Interviewer: The surface this antibody Fv covers on pyridoxamine 5'-phosphate oxidase from Eubacteriales combines a loop near the C-terminus, neighboring strands and the N-terminal helix.

The target sequence is MDKIIEFLEKNNIGILATSENDKPHGRPHHIHLIKDGKFYFTTANTKKAFAQLKGNPYVEFIVTTSDFVTVRLSGKIEFAKDLAEKQLVIDNAPLVAKGYKTADNPIFEVFYLQHGEAIYSNILSGKPDEVFSF

The starting Fv is VH: EVQLVQSGAEVKKPGASVKVSCKASGYTFTGYPIHWVRQAPGQGLEWIGGILIELGLAIYRRKFQGRVTMTADTSTSTVYMELSSLRSEDTAVYYCARIDDSVYDYWGQGTLVTVSS VL: DVQVTQSPSSLSASVGDRVTITCRSSQSLLGVKGEDLLSWYLHKPGKAPQLLIYEASNRASGVPDRFSGSGSGTDFTLTISSLQPEDFATYYCMQSDETPWTFGQGTKVEIK

Backbone model:
């Protein structure tokens, strides 16, 4: 898992897949902080993605480099329930802080993956995909 | 027995192109990537790029991007590397090598490409 | 790019001597399963390179027991326990953690 965390710290922009009524939806998204075993994301509660996450909290986050190294991170998200955890993300993610300004912004939502599955692949290596539970 | 057999030595002028072949036998051709590595006189080994044959997908070292093309012909179990706009510093022995589990387990015999006026 | 640096660049030794070659990487080469993505190759003039050691310490098939690899992370060693006349060659380490895959500059081993 340390190598996967290092990869995601260097390559924090990917596609977040969600579902709605058995239909997939994807959009560009960021991991803003990796801390204490949690992969932190943000959203505004006015977006369709927020409603989708509320209706089905199972997601997959996919990052692929130009060298075809891919990490797929999947599991059930949880929303941060207290201001302190939202503040943690504000304090450690300057672009999030710029966009929402304060952790108590009423549209500001923080969610994270803490448990799930990670898949690492490097197609030029000749190795099979490598699967980890976390 | 796994074998990689390369085409013969070539002499080229600056600005020309060269196409080196690497014929594979003794294994499932599409099951393994092939990389190309070169050694210029008095120098070490240098990775050029590789091809995932199953998808026809190639990745090149940045310094060769735009001058190198790697292709595969599954009907003849042959990989090709073409290097264009040749310079004297491209004089080297060029090797193809099979990848298994992040290592080069089998190599071609090498192809000397000489670029001279 | 990941840099790998070998030491020494060349050495001379007698048959029977113990030879040690080091390889240092600019970053950890530990893969996702904790394996070291470092390999060692032997290259004789006029011949193709030959795989000796994979994952830092595993001998490839057919490689004599006198060859051994050790180390982890950033620091690696190839040892030839008792040098034989056929061991005259240049030795390369290679990292396969990130593209571009990179070789050390090589260590030329000469037999007295």
């Amino acid at each position: 898992m340390d190598k996967i965390i290092e990869f995601l710290e260097k390559n924090n922009i990917g596609i977040l897949a969600t579902s709605e009524n058995d239909k997939p939806h994807g959009r560009p998204h960021h991991i803003h902080l990796i801390k204490d075993g949690k992969f932190y994301f943000t959203t505004a509660n006015t977006k369709k993605a927020f409603a989708q996450l509320k209706g089905n909290p199972y997601v997959e986050f996919i990052v692929t480099t130009s060298d075809f190294v891919t990490v797929r991170l999947s599991g059930k998200i949880e929303f941060a329930k207290d201001l302190a955890e939202k503040q943690l993300v504000i304090d450690n993610a300057p672009l999030v802080a710029k966009g929402y300004k304060t952790a108590d912004n009423p549209i500001f939502e923080v969610f994270y993956l803490q448990h799930g599955e990670a898949i690492y692949s490097n197609i030029l290596s000749g190795k099979p995909d490598e699967v980890f539970s976390f | 027995e796994v074998q990689l057999v390369q085409s013969g030595a070539e002499v080229k002028k600056p600005g020309a192109s060269v196409k080196v072949s690497c014929k594979a036998s003794g294994y499932t051709f599409t099951g393994y990537p092939i990389h190309w590595v070169r050694q210029a006189p008095g120098q070490g080994l240098e990775w050029i790029g590789g091809i995932l044959i199953e998808l026809g997908l190639a990745i090149y070292r940045r310094k060769f991007q735009g001058r190198v093309t790697m292709t595969a012909d599954t009907s003849t179990s042959t990989v090709y590397m073409e290097l264009s706009s040749l310079r004297s510093e491209d004089t080297a022995v060029y090797y193809c090598a099979r990848i298994d589990d992040s290592v080069y387990d089998y190599w071609g015999q090498g192809t000397l490409v000489t670029v001279s006026s | 790019d990941v840099q790998v640096t070998q030491s020494p660049s060349s050495l001379s030794a007698s048959v029977g001597d113990r030879v040690t070659i080091t390889c240092r990487s600019s970053q950890s080469l530990l893969g996702v399963k904790g394996e070291d993505l470092l390999s060692w190759y032997l290259h004789k003039p006029g011949k193709a390179p030959q795989l000796l050691i994979y994952e830092a310490s595993n001998r490839a098939s057919g490689v004599p027991d006198r060859f051994s690899g050790s180390g982890s992370g950033t620091d690696f060693t190839l040892t030839i326990s008792s040098l034989q006349p056929e061991d005259f060659a240049t030795y390369y380490c290679m990292q396969s953690d990130e593209t571009p895959w990179t070789f050390g500059q090589g260590t030329k081993v000469e037999i007295k």

How do they meet?

Designer: All structures and outcomes here are computed, and only experiments could confirm them. Numbering is sequential along each chain; binder residues carry VH or VL, and the rest are the target's. VH surrounds much of the loop from Ile123 to Lys127 and covers Phe68. VL also touches that loop and reaches Lys3, Asp67, Tyr120, Glu130 and Phe132.

Interviewer: What does VH I51M do in CDR-H2?

Designer: It is predicted to be harmless. Isoleucine and methionine both only graze Leu124, so the swap probably matters little to the interface. The start remains the incumbent, our best design so far.

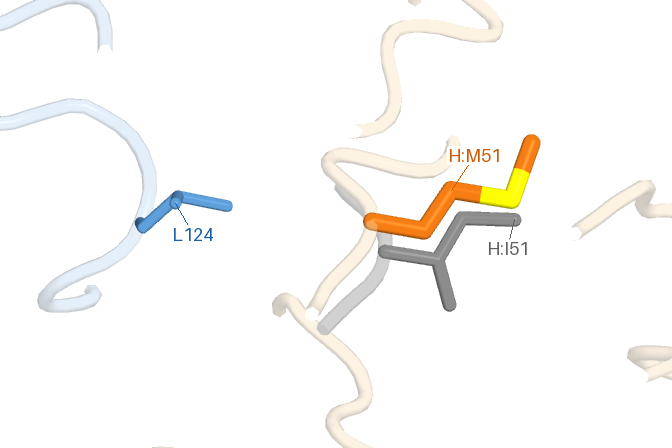
VH I51M beside target Leu124, with the old side chain gray, the new one orange and the target blue. Dashes in these pictures mark polar contacts in a single prediction; the text counts only contacts that most of the models share.

Interviewer: And VL L30D with VL D97Y?

Designer: Predicted binding is greatly reduced. In the incumbent, the backbone of VL Leu30 hydrogen-bonds to Lys3, and VL Asp97 forms a salt bridge with the same lysine. Losing that charge pair could hurt, but the variant has no reliable pose, and neither mutation is isolated.

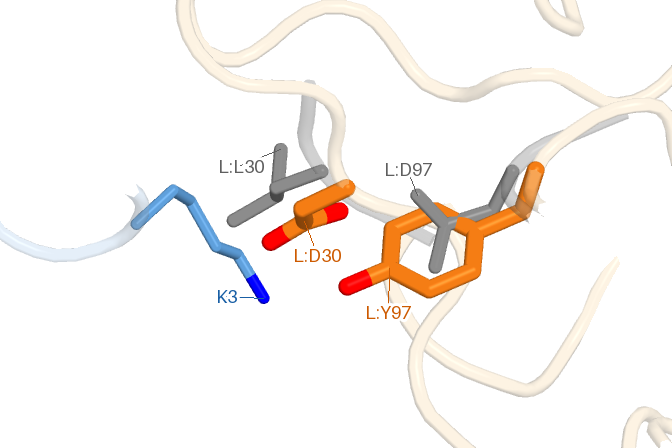
VL L30D and VL D97Y with target Lys3.

Interviewer: What about VH H35M in CDR-H1?

Designer: The calculation strongly disfavors it. VH His35 hydrogen-bonds to the backbone of Leu124, a role methionine cannot fill. That may explain why no convincing complex emerges.

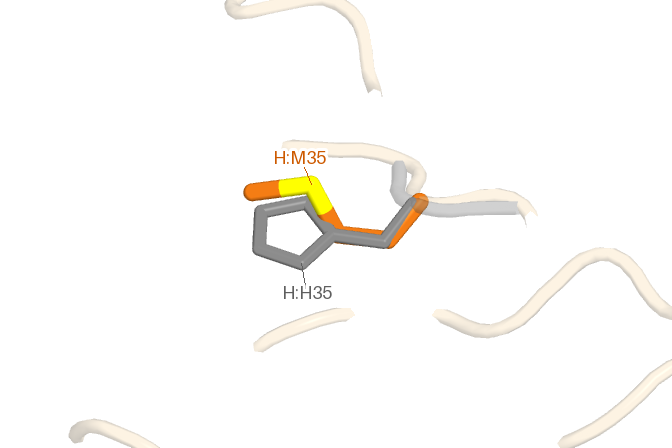
VH H35M, with the old binder laid onto the new pose.

Interviewer: How does VL V32I fare with VL E35Y?

Designer: This CDR-L1 pair is predicted to be very harmful. VL Val32 nestles among Lys3, Tyr120, Glu130 and Phe132, while VL Glu35 forms a salt bridge with Lys127, close to the like-charged Glu130. Crowding or the lost charge could be responsible, though the variant's placement is too uncertain to tell.

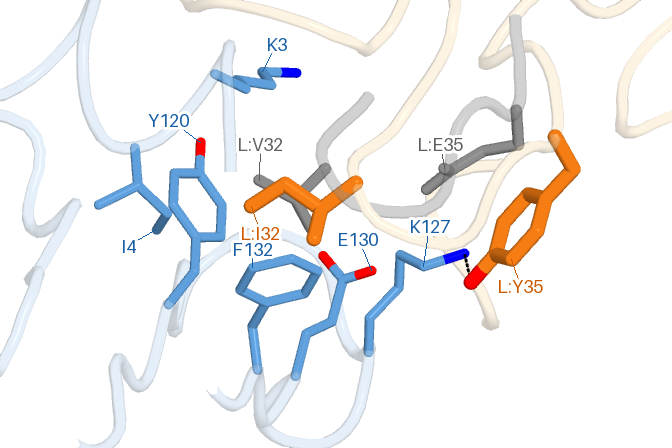
VL V32I and VL E35Y with target Lys3, Ile4, Tyr120, Lys127, Glu130 and Phe132.

Interviewer: And VL G31R together with VL T99Y?

Designer: The modelled interaction gets much weaker. VL Gly31 lightly touches Lys3, and VL Thr99 hydrogen-bonds to Asp67. Both replacements add bulk, and arginine may bring positive charge near the lysine, but without a dependable pose these explanations remain guesses.

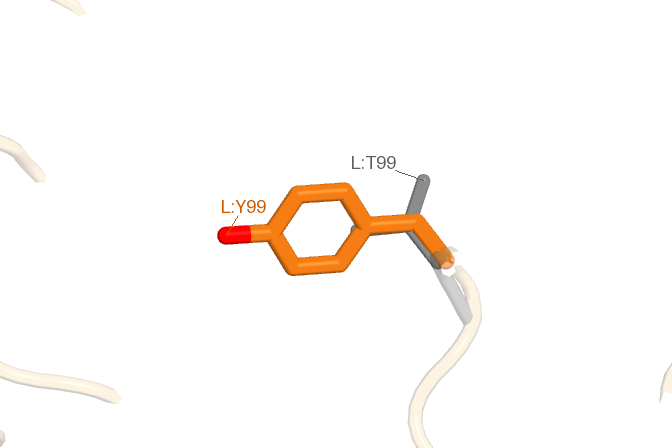
VL T99Y, with the old binder superimposed on the new pose.

Interviewer: What happens with VH P33A plus VL W101H?

Designer: Predicted binding falls sharply. VH Pro33 rests against Leu124 and Gly126, and VL Trp101 against Ser125. Smaller side chains plausibly leave that loop less supported, although the new contacts are unresolved and the two effects cannot be separated.

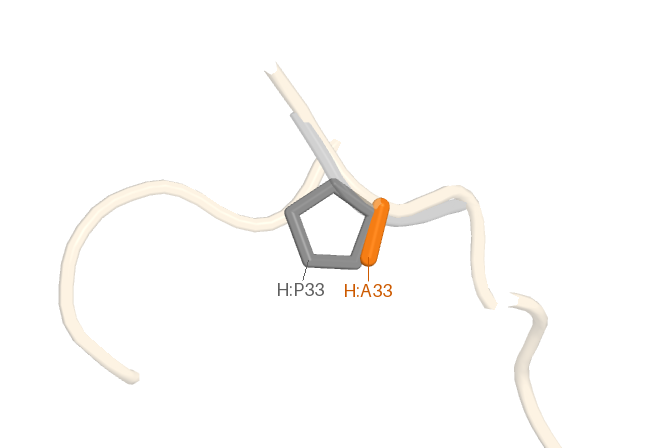
VH P33A, with the old binder overlaid on the new pose.

Interviewer: What about VH S102L in CDR-H3?

Designer: It is heavily disfavored by the calculation. VH Ser102 shares a backbone-to-backbone hydrogen bond with Ser125, whereas the variant cannot be placed reliably. Leucine has the same backbone groups, so I infer that its larger, nonpolar side chain fits this close approach poorly.

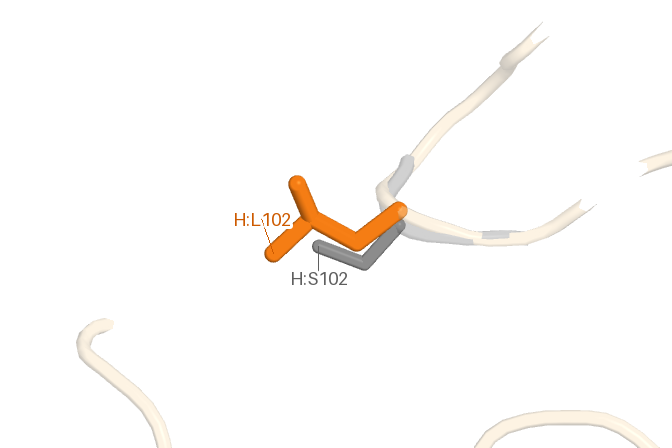
VH S102L, with the old binder laid onto the new pose.

Interviewer: And VH I99V, in the same loop?

Designer: Predicted binding is improved, making this the incumbent. Valine lies against Ser125 as isoleucine does, with one carbon fewer. Elsewhere, VH Leu57 gains contact with Ile123, although VL Lys33 comes near the like-charged Lys127. The smaller side chain may let the target loop settle better.

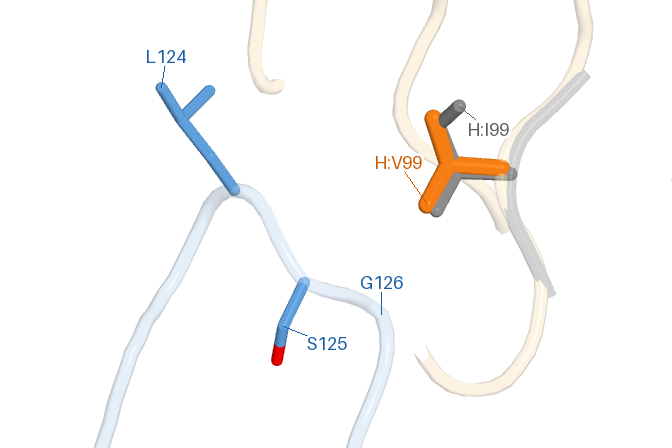
VH I99V with target Leu124, Ser125 and Gly126.

Interviewer: What does VH I59R do in CDR-H2?

Designer: Predicted binding is essentially unchanged, so the incumbent stays. Isoleucine contacts Asp67, Phe68 and Leu124. Arginine keeps the latter two and hydrogen-bonds to the Ser66 backbone, while VH Leu57 loses Ile123. The gains and losses seem to cancel.

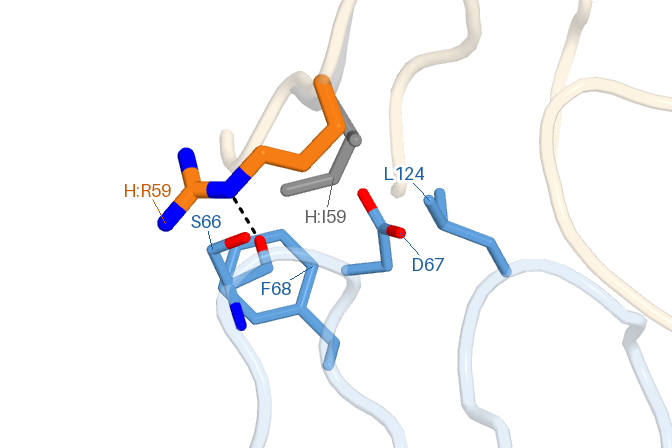
VH I59R with target Ser66, Asp67, Phe68 and Leu124.

Interviewer: How about VH D101S with VL T99A?

Designer: The modelled interaction gets stronger, and both mutations carry forward. VH Asp101, salt-bridged to Lys127 in the starting design, only skims the target loop in the incumbent. Serine there makes a backbone-to-backbone hydrogen bond with Ser125 and leans on Lys127. VL Ala99 still touches Asp67 but gives up threonine's hydrogen bond.

Nearby, VH His35 and VL Trp101 gain packing against Leu124 as VH Pro33 loses it, and VH Ile59 replaces VH Leu57 against Ile123. VL Lys33 is also no longer close to Lys127. A better-seated loop is plausible, but neither mutation can take sole credit.

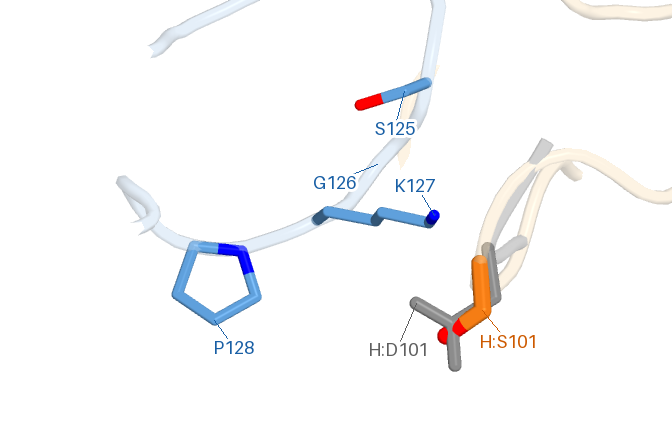
VH D101S with target Ser125, Gly126, Lys127 and Pro128.

Interviewer: And VH I59M plus VL K33Y?

Designer: Together they are predicted to be severely harmful. VH Ile59 now touches Asp67, Phe68, Ile123 and Leu124, and VL Lys33 lies against Glu130 and Phe132. No trustworthy pose remains. Either the altered shape or the missing positive charge near Glu130 could contribute.

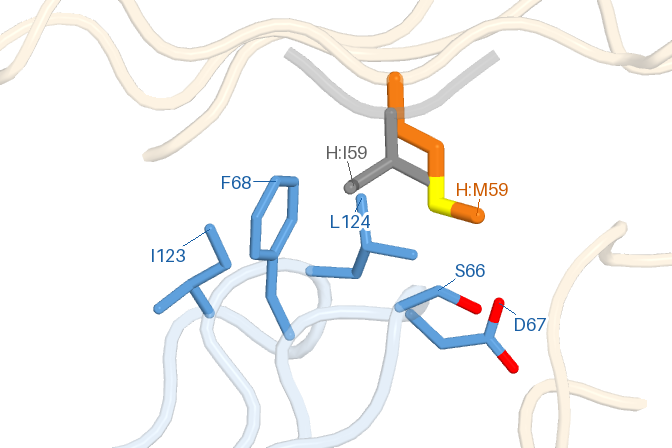
VH I59M with target Ser66, Asp67, Phe68, Ile123 and Leu124.

Interviewer: What about VL L37S in CDR-L1?

Designer: Predicted binding is reduced. Leucine only brushes Lys127, serine makes no consistent contact, and VH Leu57 regains Ile123. These contacts do not explain the decline; perhaps leucine supports the binder's own loop.

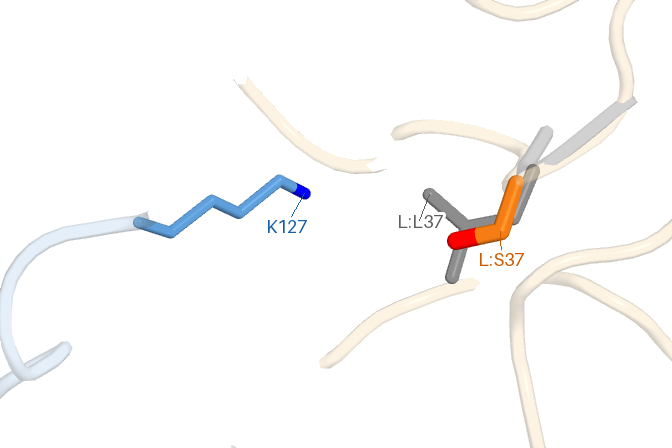
VL L37S with target Lys127.

Interviewer: How does VL A99S fare in CDR-L3?

Designer: The calculation finds it about neutral, and alanine stays. Both side chains sit against Asp67, and the added hydroxyl gains no hydrogen bond to the target.

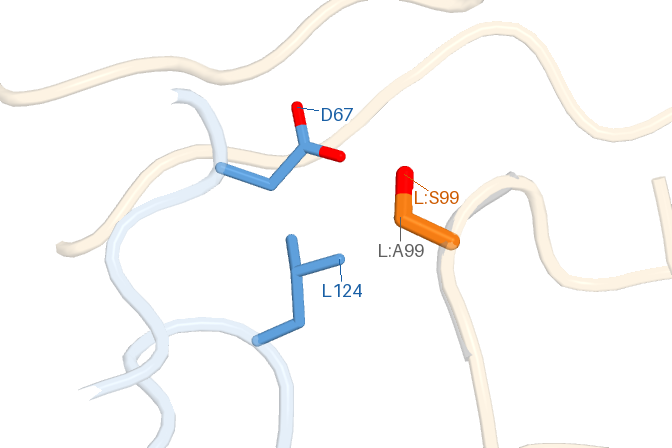
VL A99S with target Asp67 and Leu124.

Interviewer: And VH S101N?

Designer: The modelled interaction holds roughly steady, so serine is retained. Asparagine keeps the backbone hydrogen bond to Ser125 but loses the packing against Lys127, suggesting that this packing is dispensable.

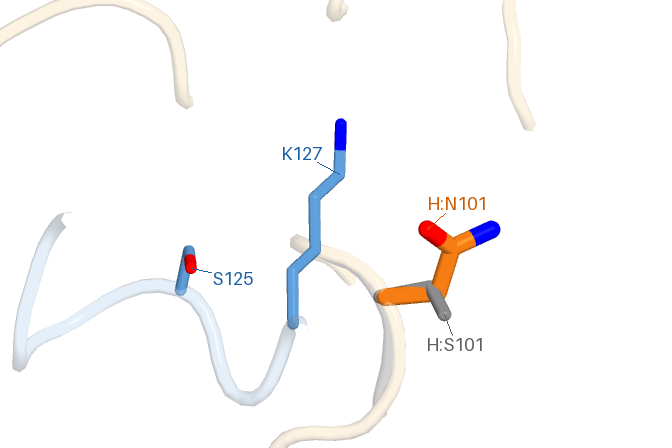
VH S101N with target Ser125 and Lys127.

Interviewer: What does VH L52N do in CDR-H2?

Designer: It is predicted to be helpful and joins the incumbent. Leucine simply rests against Ile123; asparagine keeps that contact and hydrogen-bonds to the Ile123 backbone. VH Leu55 and VH Leu57 also close onto Ile123, while VL Ala99 loses Asp67. Even a hydrophobic residue has a polar backbone, and satisfying it probably contributes to the gain.

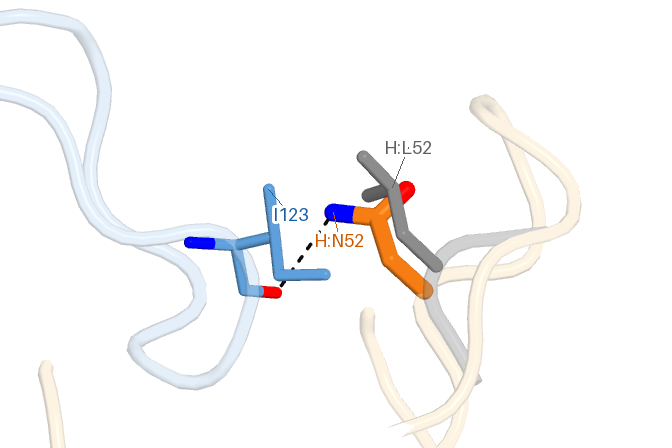
VH L52N with target Ile123.

Interviewer: What about VH G56Q, in the same loop?

Designer: It leaves predicted binding about the same and is not adopted. Neither glycine nor glutamine engages the target consistently.

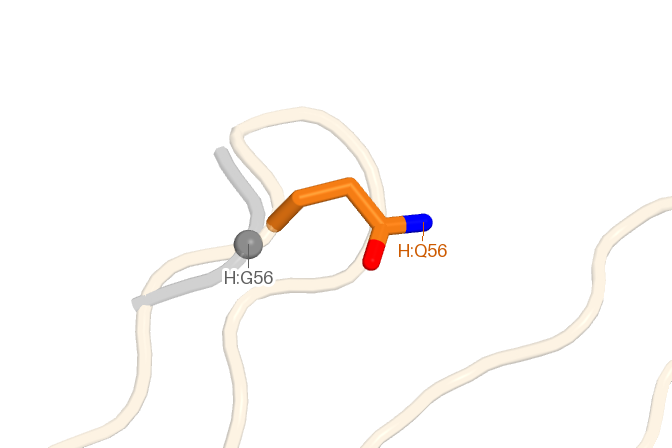
VH G56Q in close-up.

Interviewer: And VH I59W with VH S102D?

Designer: The modelled interaction becomes far weaker. VH Asp102 keeps the backbone bond to Ser125, adds another hydrogen bond to it and forms a salt bridge with Lys127. VH Ser101 gains a backbone bond to Gly126 but loses its packing against Lys127. Meanwhile, VH Trp59 retains only Asp67, giving up Phe68, Ile123 and Leu124, and VL Trp101 loses Ser125. Lost packing may outweigh the polar gains, though neither mutation appears alone.

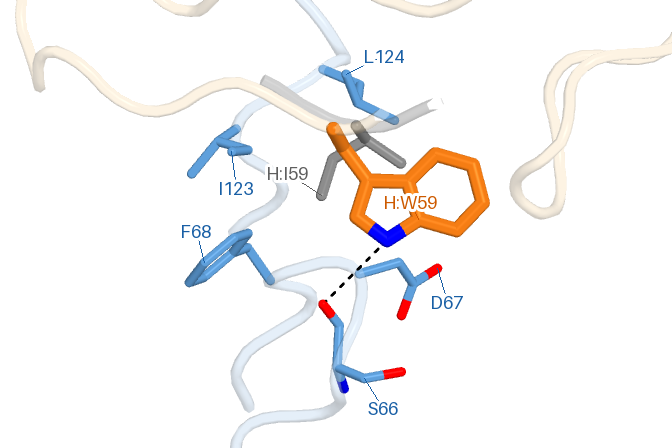
VH I59W with target Ser66, Asp67, Phe68, Ile123 and Leu124.

Interviewer: Which design comes out best overall?

Designer: The one carrying VH L52N, VH I99V, VH D101S and VL T99A. Its predicted binding is greatly improved over the start, and its interface is modelled with confidence.

Its sequence is VH: EVQLVQSGAEVKKPGASVKVSCKASGYTFTGYPIHWVRQAPGQGLEWIGGINIELGLAIYRRKFQGRVTMTADTSTSTVYMELSSLRSEDTAVYYCARVDSSVYDYWGQGTLVTVSS VL: DVQVTQSPSSLSASVGDRVTITCRSSQSLLGVKGEDLLSWYLHKPGKAPQLLIYEASNRASGVPDRFSGSGSGTDFTLTISSLQPEDFATYYCMQSDEAPWTFGQGTKVEIK

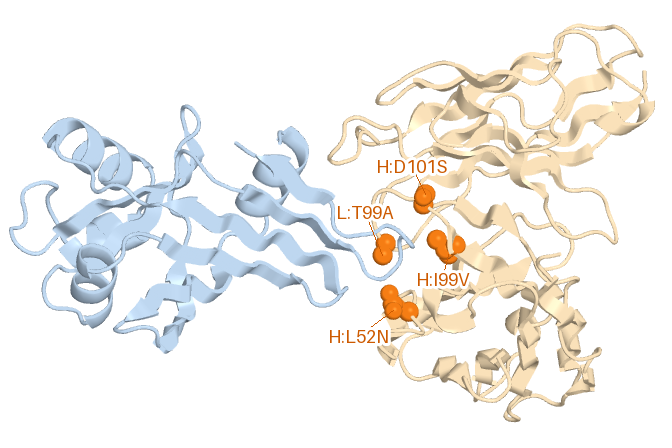
The final complex, with the target pale blue, the binder pale orange and side chains that differ from the start as orange spheres.

Interviewer: What does this target want from a binder?

Designer: The predictions favor hydrogen bonds along the backbone of its loop: VH Asn52 to Ile123, VH His35 to Leu124, and the backbones of VH Ser101 and VH Ser102 to Ser125. Compact side chains suit this region, with valine preferred to isoleucine at VH 99, serine or asparagine at VH 101, and serine at VH 102. Alanine or serine serves at VL 99.

Around those bonds, they favor hydrophobic cover for Phe68, Ile123 and Leu124, supplied by VH Trp47, VH Leu55, VH Leu57, VH Ile59 and VL Trp101, with arginine tolerated at VH 59. The best design also keeps VL Val32 against Tyr120 and Phe132, VL Glu35 paired with Lys127, and VL Asp97 paired with Lys3.

The clearest things to avoid are methionine at VH 35, leucine at VH 102 and serine at VL 37. The predictions also disfavor every variant that introduces tyrosine or tryptophan, although that evidence comes entirely from paired mutations.